Shaping a minibinder for an HTH hxlR-type domain-containing protein

The site on this HTH hxlR-type domain-containing protein posed a problem of mixed chemistry. Leucines, isoleucines and methionines lay among arginines and acidic residues, so a binder had to cover nonpolar surface while accommodating the charges beside it. Every structure here came from a model, and every verdict on binding was a prediction drawn from that model's interface, with nothing measured.

The target sequence: MVVKVLAEEEPGEARFAELRRRIPGISQKMLSVTLQSLARDGLVARRVEPTVPPAVHYRLTELGLSLEGPLSALRVWAETHMPEIDRSNQLAEARQTCREEWEPPTEGR

The starting binder, 93 residues with three helices at the site: SRRKVRAMKFVFLLAANILERMLLRRVRSRRKRRRIRRRFRRVRRRARRYYRRRIRRASDDDDDDDDEDLLLAFLILLAHPAIEFRSALSEED

Predicted structure:
């Protein structure tokens, strides 16, 4: 008989297993080491729910959430300028193709 | 939204390029430099897969939960390579 466990997560929390599924190709060991490093820096908080077996959850701390400001500013800048960035990349690709297929003629003078 | 996720991907890749360059300035061993470059290629590849999946699932609705999820994923994806090279500065300098 499976009983659904309610209220095991607080808002803004994620279980370790869910984080592992969301990040392609990350091993359990590497995710654990990464989360421990972020916790040591004070950016995430770890919580153990006393279920059987125990469930481990992570959330952003107040310090971690404060990074939303700087990161959001960079994201908005990128959103605003993406068309220009895309155009610059297209021009660079065209210049590379033209350069590889053409050699300037020797001026006889 | 898709625009938000695409912009976040650009910011991540820029940050990864900057971090790689900063670490390479501190490491002179050819073997360690090659390892750093290889690992950052993997980091960028993993991030591209993550953001590609998020773009496919992106809603046109504005969603504040996406912002926190994107922030947490950004930190996890970027912190991974930094952890492996934190001790490189103390081992063979």
């Amino acid at each position: 008989m499976v009983v659904k466990v309610l209220a095991e997560e607080e808002p803004g929390e994620a279980r370790f297993a869910e984080l592992r599924r969301r990040i392609p190709g990350i091993s359990q060991k590497m995710l654990s080491v990464t989360l421990q490093s972020l916790a040591r820096d004070g950016l995430v908080a770890r919580r153990v729910e006393p279920t059987v077996p125990p469930a481990v959850h992570y959330r952003l701390t107040e310090l971690g959430l404060s990074l939303e400001g700087p990161l959001s500013a960079l994201r908005v800048w990128a959103e605003t300028h993406m068309p220009e960035i895309d155009r610059s990349n297209q021009l660079a690709e065209a210049r590379q193709t033209c350069r590889e297929e053409w050699e300037p003629p020797t001026e006889g003078r | 939204s898709r625009r938000k996720v695409r912009a976040m991907k650009f910011v991540f890749l820029l940050a990864a390029n900057i971090l790689e360059r900063m670490l390479l300035r501190r490491v002179r061993s050819r073997r360690k430099r090659r390892r750093i470059r290889r690992r950052f290629r993997r980091v960028r590849r993993r991030a591209r897969r993550y953001y590609r999946r998020r773009i496919r699932r992106a809603s046109d609705d504005d969603d504040d939960d996406d912002d926190e999820d994107l922030l947490l994923a950004f930190l996890i994806l970027l912190a991974h390579p930094a952890i492996e090279f934190r001790s490189a500065l103390s081992e063979e300098d």

All mutations were in the binder. Each candidate was built from the running best and compared with it, beginning with the starting design.

1. F74L sent computed binding sharply down. Phe74, on the binder's third helix, had rested against target Leu71, and with leucine there the complex could not be modelled reliably. The smaller side chain may have covered that nonpolar spot less well.

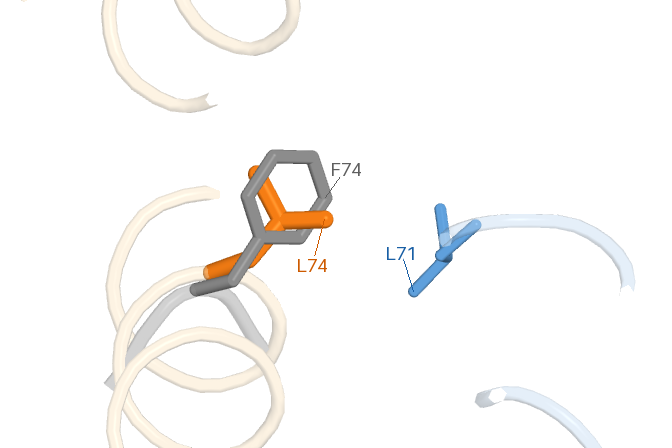
F74L near target Leu71, with the old side chain in gray, the new one in orange and target residues in blue. Here and below, any dashes link polar atoms that lie close in one sampled model; the discussion ignores those that don't recur across predictions.

2. D69E, F74H, A79N and R86Y together were expected to hurt badly. In the third helix, Asp69 and Arg86 had formed salt bridges with target Arg22 and Asp41, while Phe74 and Ala79 had met target Leu71 and Leu38. Placing polar groups by leucines and removing a paired charge were both plausible costs, but no trustworthy complex emerged to distinguish them.

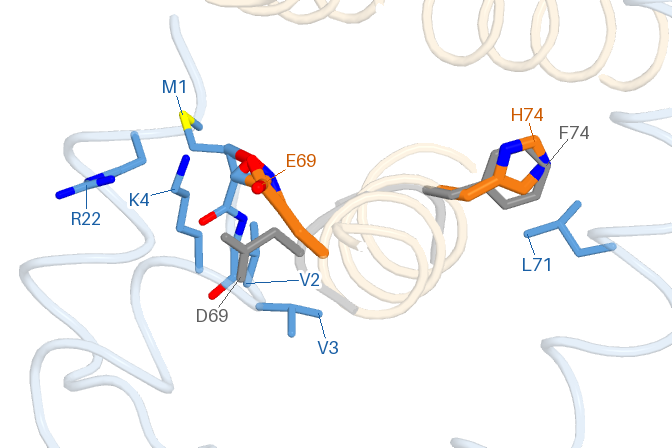
D69E and F74H, with target residues including Arg22 and Leu71.

3. With K4R, A7M, R46M and E68D, computed binding fell steeply. Binder Lys4 and Ala7 had lain against target Arg75, Arg46 had hydrogen-bonded to the backbone of target Pro24 and Gly25, and binder Glu68 had touched target Leu65. All three helices changed at once, and their new placement was uncertain.

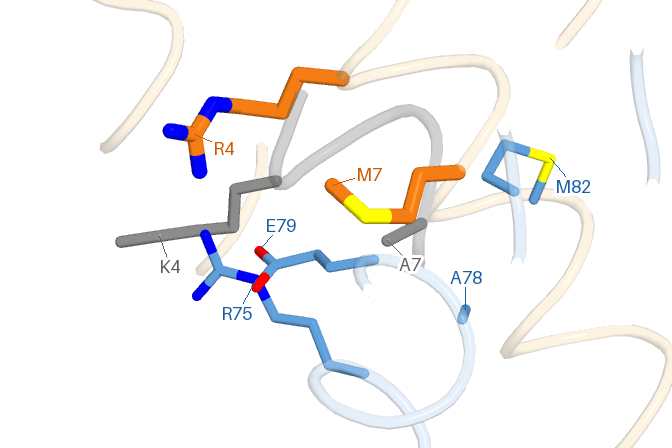
A7M and K4R beside target Arg75, Ala78, Glu79 and Met82.

4. R3K, K4R, F74P and R86Y were expected to do great harm as a set. The first two kept their positive charges near target Glu79 and Arg75, while the others removed the ring on target Leu71 and the charge paired with target Asp41. Proline tends to disrupt helices, making it a suspect, though the unreliable model could not confirm this.

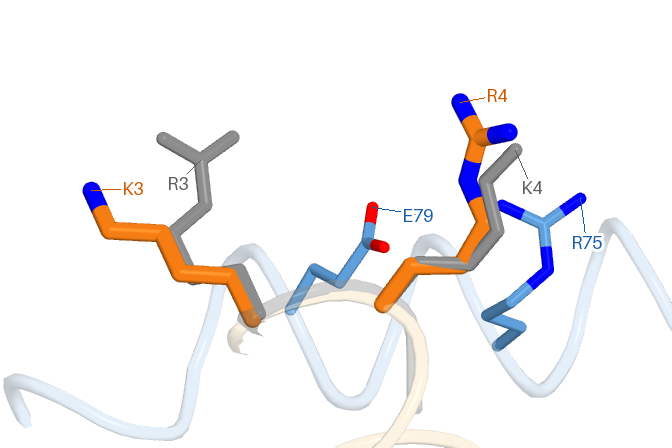
K4R and R3K near target Arg75 and Glu79.

5. Computed binding dropped heavily with K4E. Lys4, in the binder's first helix, had leaned on target Arg75, so an opposite charge might have seemed attractive. Target Glu79 was also nearby and could have repelled a glutamate, but without a dependable complex the cause stayed open.

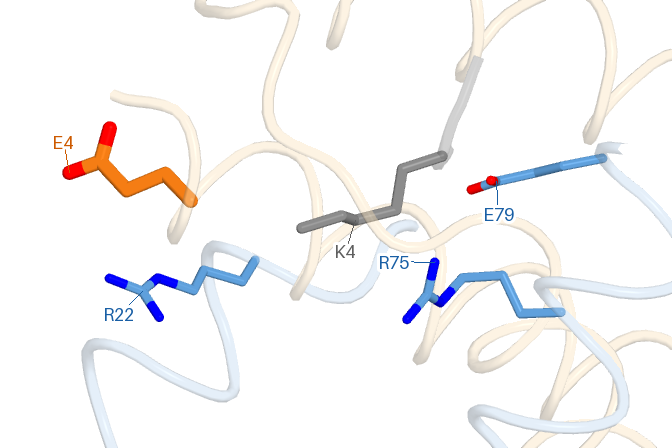
K4E laid onto the earlier design's pose, with target Arg22, Arg75 and Glu79.

6. L77K was expected to hurt severely. Leu77, in the binder's third helix, had only grazed target Ile23, so its contacts did not explain why the variant lacked a credible docked position. The leucine may have supported the binder's own fold.

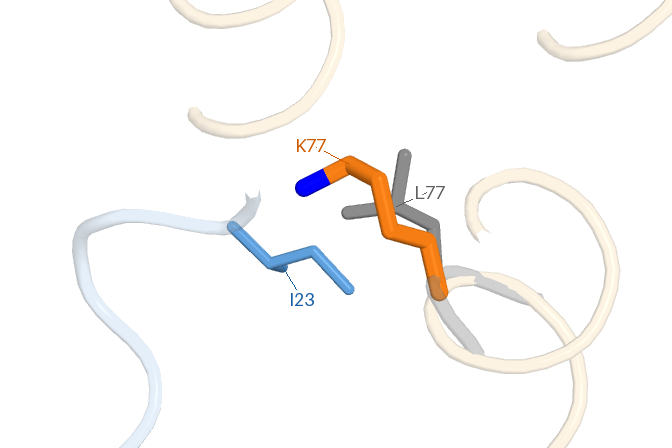
L77K beside target Ile23.

7. A7R drove computed binding far down and left the binding geometry unresolved. The binder's small Ala7 had nestled against target Arg75, Ala78 and Glu79. A long arginine probably lacked room there.

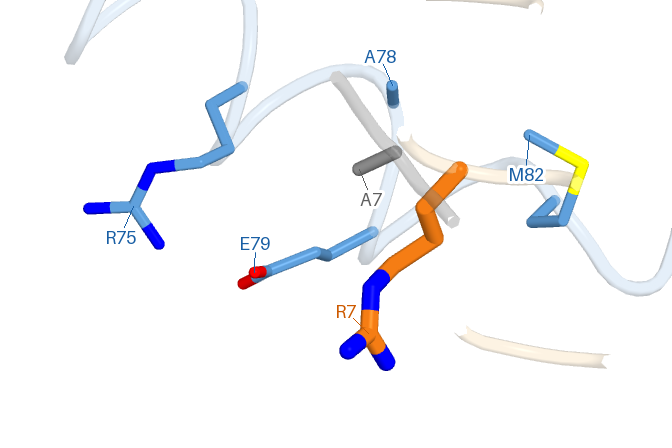
A7R with target Arg75, Ala78, Glu79 and Met82.

8. For V11F, the expected harm was also large. Val11, one turn farther along the binder's first helix, had touched target Leu74. Phenylalanine kept the nonpolar character but yielded no convincing complex, suggesting that size or shape mattered too.

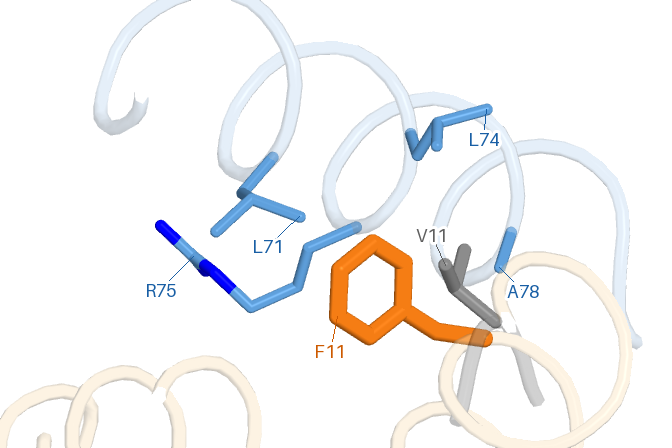
V11F among target Leu71, Leu74, Arg75 and Ala78.

9. Combining A7T, F10L, F74R and I83L brought a steep fall in computed binding. Besides altering the binder's Ala7, the set removed the Phe10 ring from target Met82 and Ile85, put a charge where Phe74 had met target Leu71, and replaced Ile83, which had touched target Val33, Thr34 and Ser37. The new arrangement was uncertain, and no mutation could be singled out.

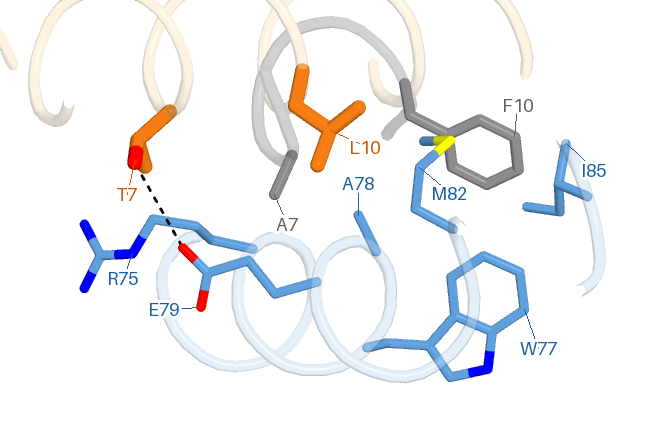
F10L and A7T near target Arg75, Trp77, Ala78, Glu79, Met82 and Ile85.

10. F74Y was expected to hurt greatly. Adding just a hydroxyl to the binder's ring beside target Leu71 left the model unable to place the binder with confidence. Taken with the leucine result, this suggested a position that needed both phenylalanine's shape and its lack of polarity.

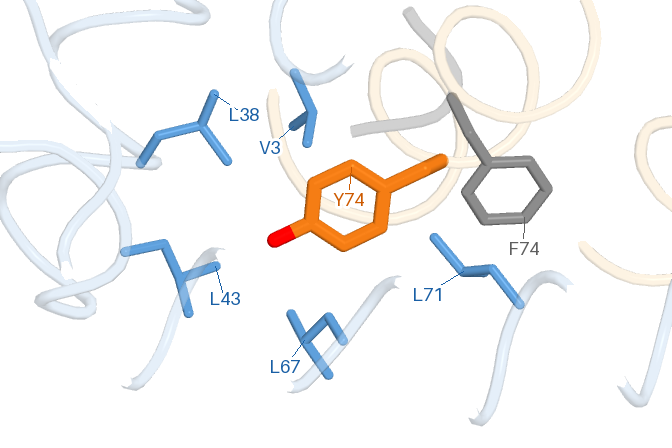
F74Y with target Val3, Leu38, Leu43, Leu67 and Leu71.

11. Computed binding went down with L71M. The binder's Leu71, in its third helix, had touched target Leu60 and Glu68, and methionine also reached target Leu65, Leu67 and Leu71. However, binder Leu72 lost target Leu60 and binder Leu75 lost target Leu67. The wider reach apparently came at the neighbors' expense.

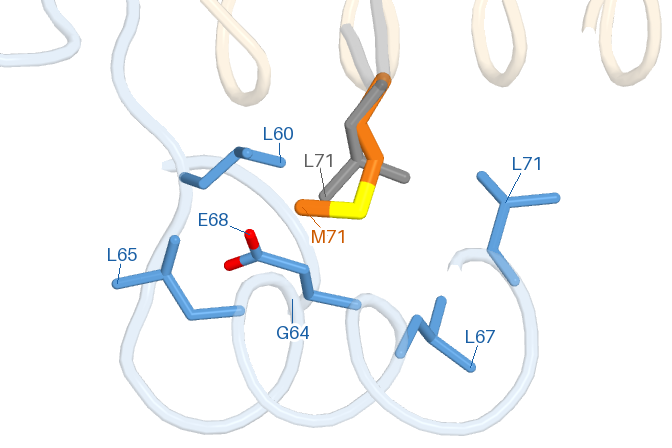
L71M among target Leu60, Gly64, Leu65, Leu67, Glu68 and Leu71.

12. A73M was expected to help, and this candidate became the running best. Ala73, in the binder's third helix, had scarcely reached target Ile23, whereas methionine lay against both Ile23 and Arg22. Its flexible, nonpolar chain probably filled unused space. Binder Leu71 also gained contact with target Leu71, although binder Arg46 lost its hydrogen bond to target Gly25 and binder Ile76 left target Leu31.

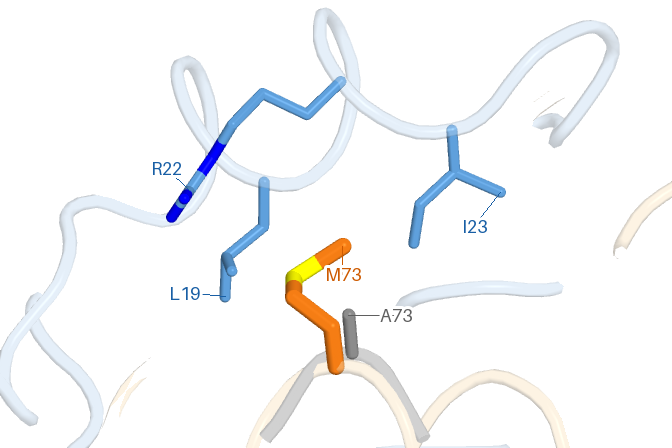
A73M beside target Leu19, Arg22 and Ile23.

13. R46K, Y50W, R53H and E68Y, made on the design carrying Met73, lowered computed binding. The binder's new Trp50 hydrogen-bonded to the backbone of target Arg22, and Tyr68 to that of target Gly12 and Leu60. But Lys46 and His53 gave up the arginines' hold on target Ile23 and Pro24, and binder Leu71 lost target Leu71. The new bonds seemingly did not repay those losses.

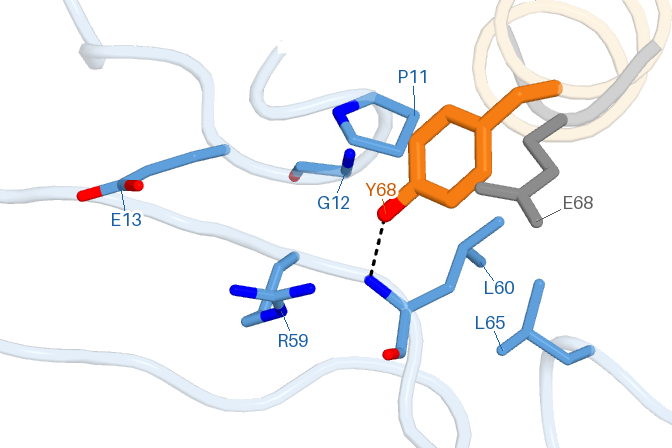
E68Y with target Pro11, Gly12, Glu13, Arg59, Leu60 and Leu65.

14. M8Q was expected to hurt. Met8, in the binder's first helix, had spanned target Leu71 and Arg75, while glutamine kept only Arg75. The lost nonpolar contact probably outweighed a new salt bridge from binder Asp67 to target Arg75 and the restored hydrogen bond from binder Arg46 to target Gly25.

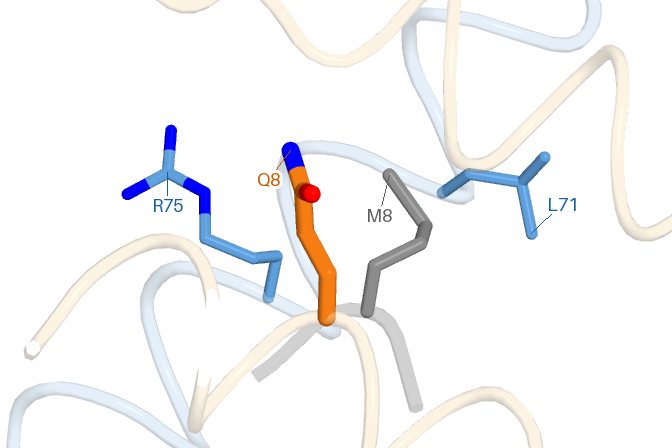
M8Q near target Leu71 and Arg75.

15. Under L71Q, computed binding went down a long way. The binder's glutamine still touched target Leu60, Glu68 and Leu71 and added a hydrogen bond to the backbone of target Gly64, but it lost target Leu67. That bond was probably poor compensation for placing an amide among leucines. Since methionine had also fared worse, leucine's branched, nonpolar shape seemed the better fit.

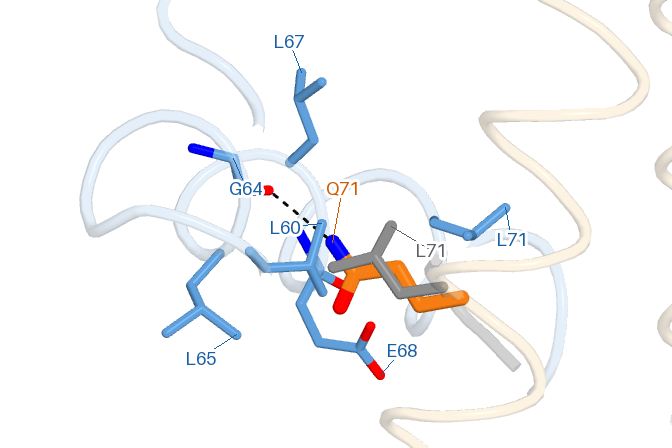
L71Q among target Leu60, Gly64, Leu65, Leu67, Glu68 and Leu71.

16. A7M by itself was expected to do serious harm. Like arginine earlier, methionine gave no reliable complex when it replaced the binder's alanine against target Arg75, Ala78 and Glu79. A charged and an uncharged chain had now fared alike, pointing to bulk as the likely problem.

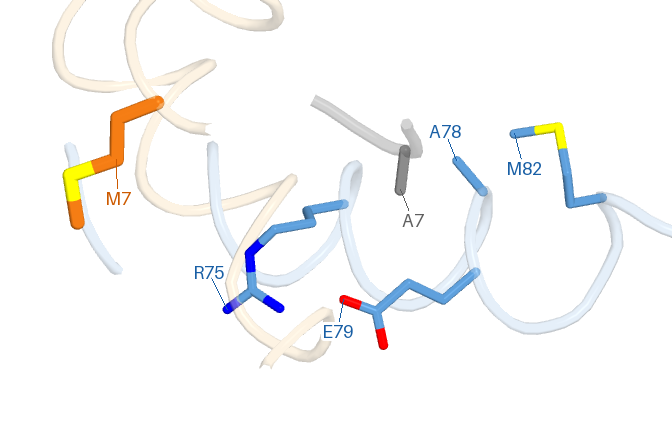
A7M laid onto the earlier design's pose, with target Arg75, Ala78, Glu79 and Met82.

17. The set K4R, E68R, R86K and S87A took computed binding down. Binder Arg4 stayed on target Arg75, and position 87 made no lasting contact before or after. Binder Arg68 gave up target Leu65, and Lys86 lost the salt bridge to target Asp41 while also leaving the like charge of target Arg40. The lost contacts were plausible causes, though neither was isolated.

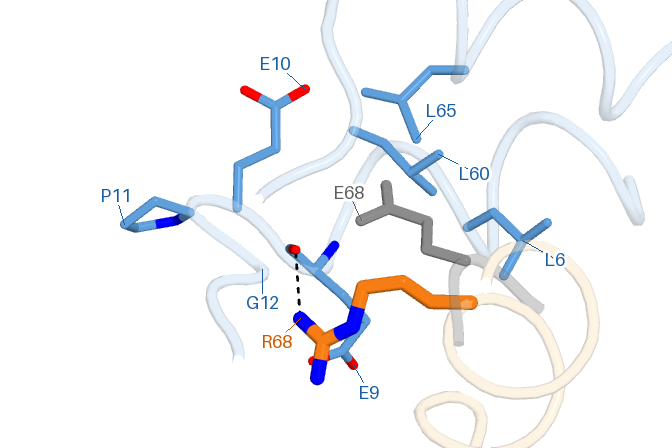
E68R with target residues including Pro11, Gly12, Leu60 and Leu65.

18. R46S was expected to hurt. Arg46, in the binder's second helix, had covered target Ile23 and hydrogen-bonded to the backbone of target Pro24. Serine merely brushed them, and binder Leu71 also lost target Leu71. The side chain was probably too small to engage this loop.

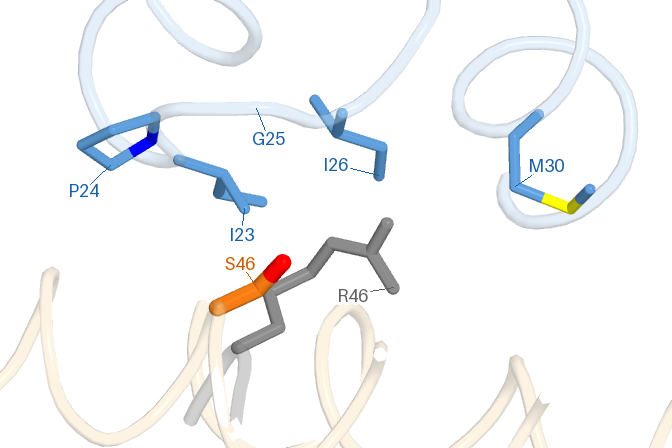
R46S beside target Ile23, Pro24, Gly25, Ile26 and Met30.

19. With R3L, R46I, H80M and I83V, computed binding went up, giving a new running best. Binder Leu3 settled on target Glu79 and Met82, where arginine had only skimmed Glu79. Binder Met80 kept histidine's contact with target Met30 and added Ile26 and Thr34, while binder position 83 shifted from target Ser37 to Val33. Binder Ile46 lay on target Gly25, whose backbone now hydrogen-bonded to binder Arg42, so arginine at 46 was not indispensable. Binder Met73 also reached target Leu19, though binder Phe10 left target Met82. Broader nonpolar coverage was a plausible explanation, but the credit belonged to the set.

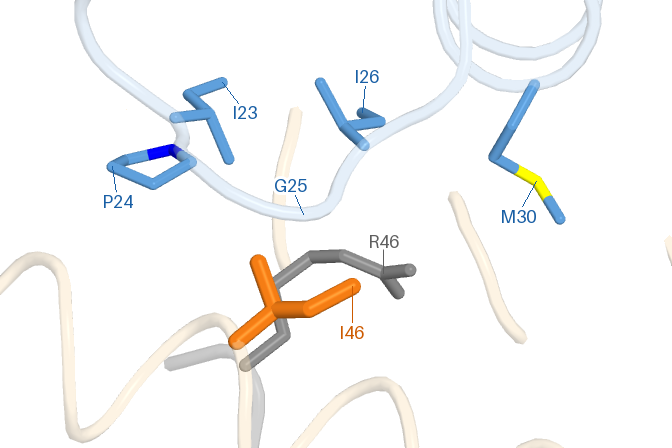
R46I beside target Ile23, Pro24, Gly25, Ile26 and Met30.

That candidate was the best overall, carrying R3L, R46I, A73M, H80M and I83V. Its interface was modelled with confidence, and its computed binding was far above the start's.

The final sequence: SRLKVRAMKFVFLLAANILERMLLRRVRSRRKRRRIRRRFRRVRRIARRYYRRRIRRASDDDDDDDDEDLLLMFLILLAMPAVEFRSALSEED

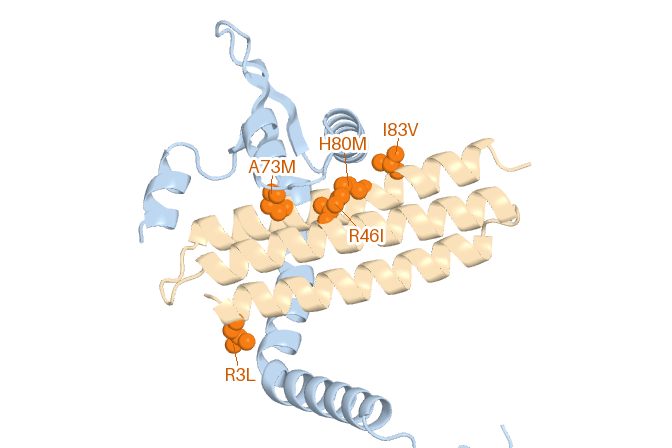
The whole final complex, with the target in pale blue, the binder in pale orange and the side chains that differ from the start as orange spheres.

For this target, the predictions favored a nonpolar face on the binder's third helix. Leu71 and Phe74 suited the target's Leu60, Leu67 and Leu71 patch, and Met73 reached target Leu19, Arg22 and Ile23. Binder Leu72, Leu75, Ile76 and Ala79 completed that face, though none was tested alone. On the first helix, the predictions favored a small Ala7, a compact Val11 and a nonpolar Met8, with Lys4 preferred to glutamate. Binder Leu3, Ile46, Met80 and Val83 were supported only as a group, and the salt bridges from binder Asp69 and Arg86 to target Arg22 and Asp41 persisted at the edges. The predictions weighed against extra bulk at binder positions 7 and 11, serine at 46, and polar or charged replacements at 8, 71, 74 and 77, even when a new hydrogen bond came with the change.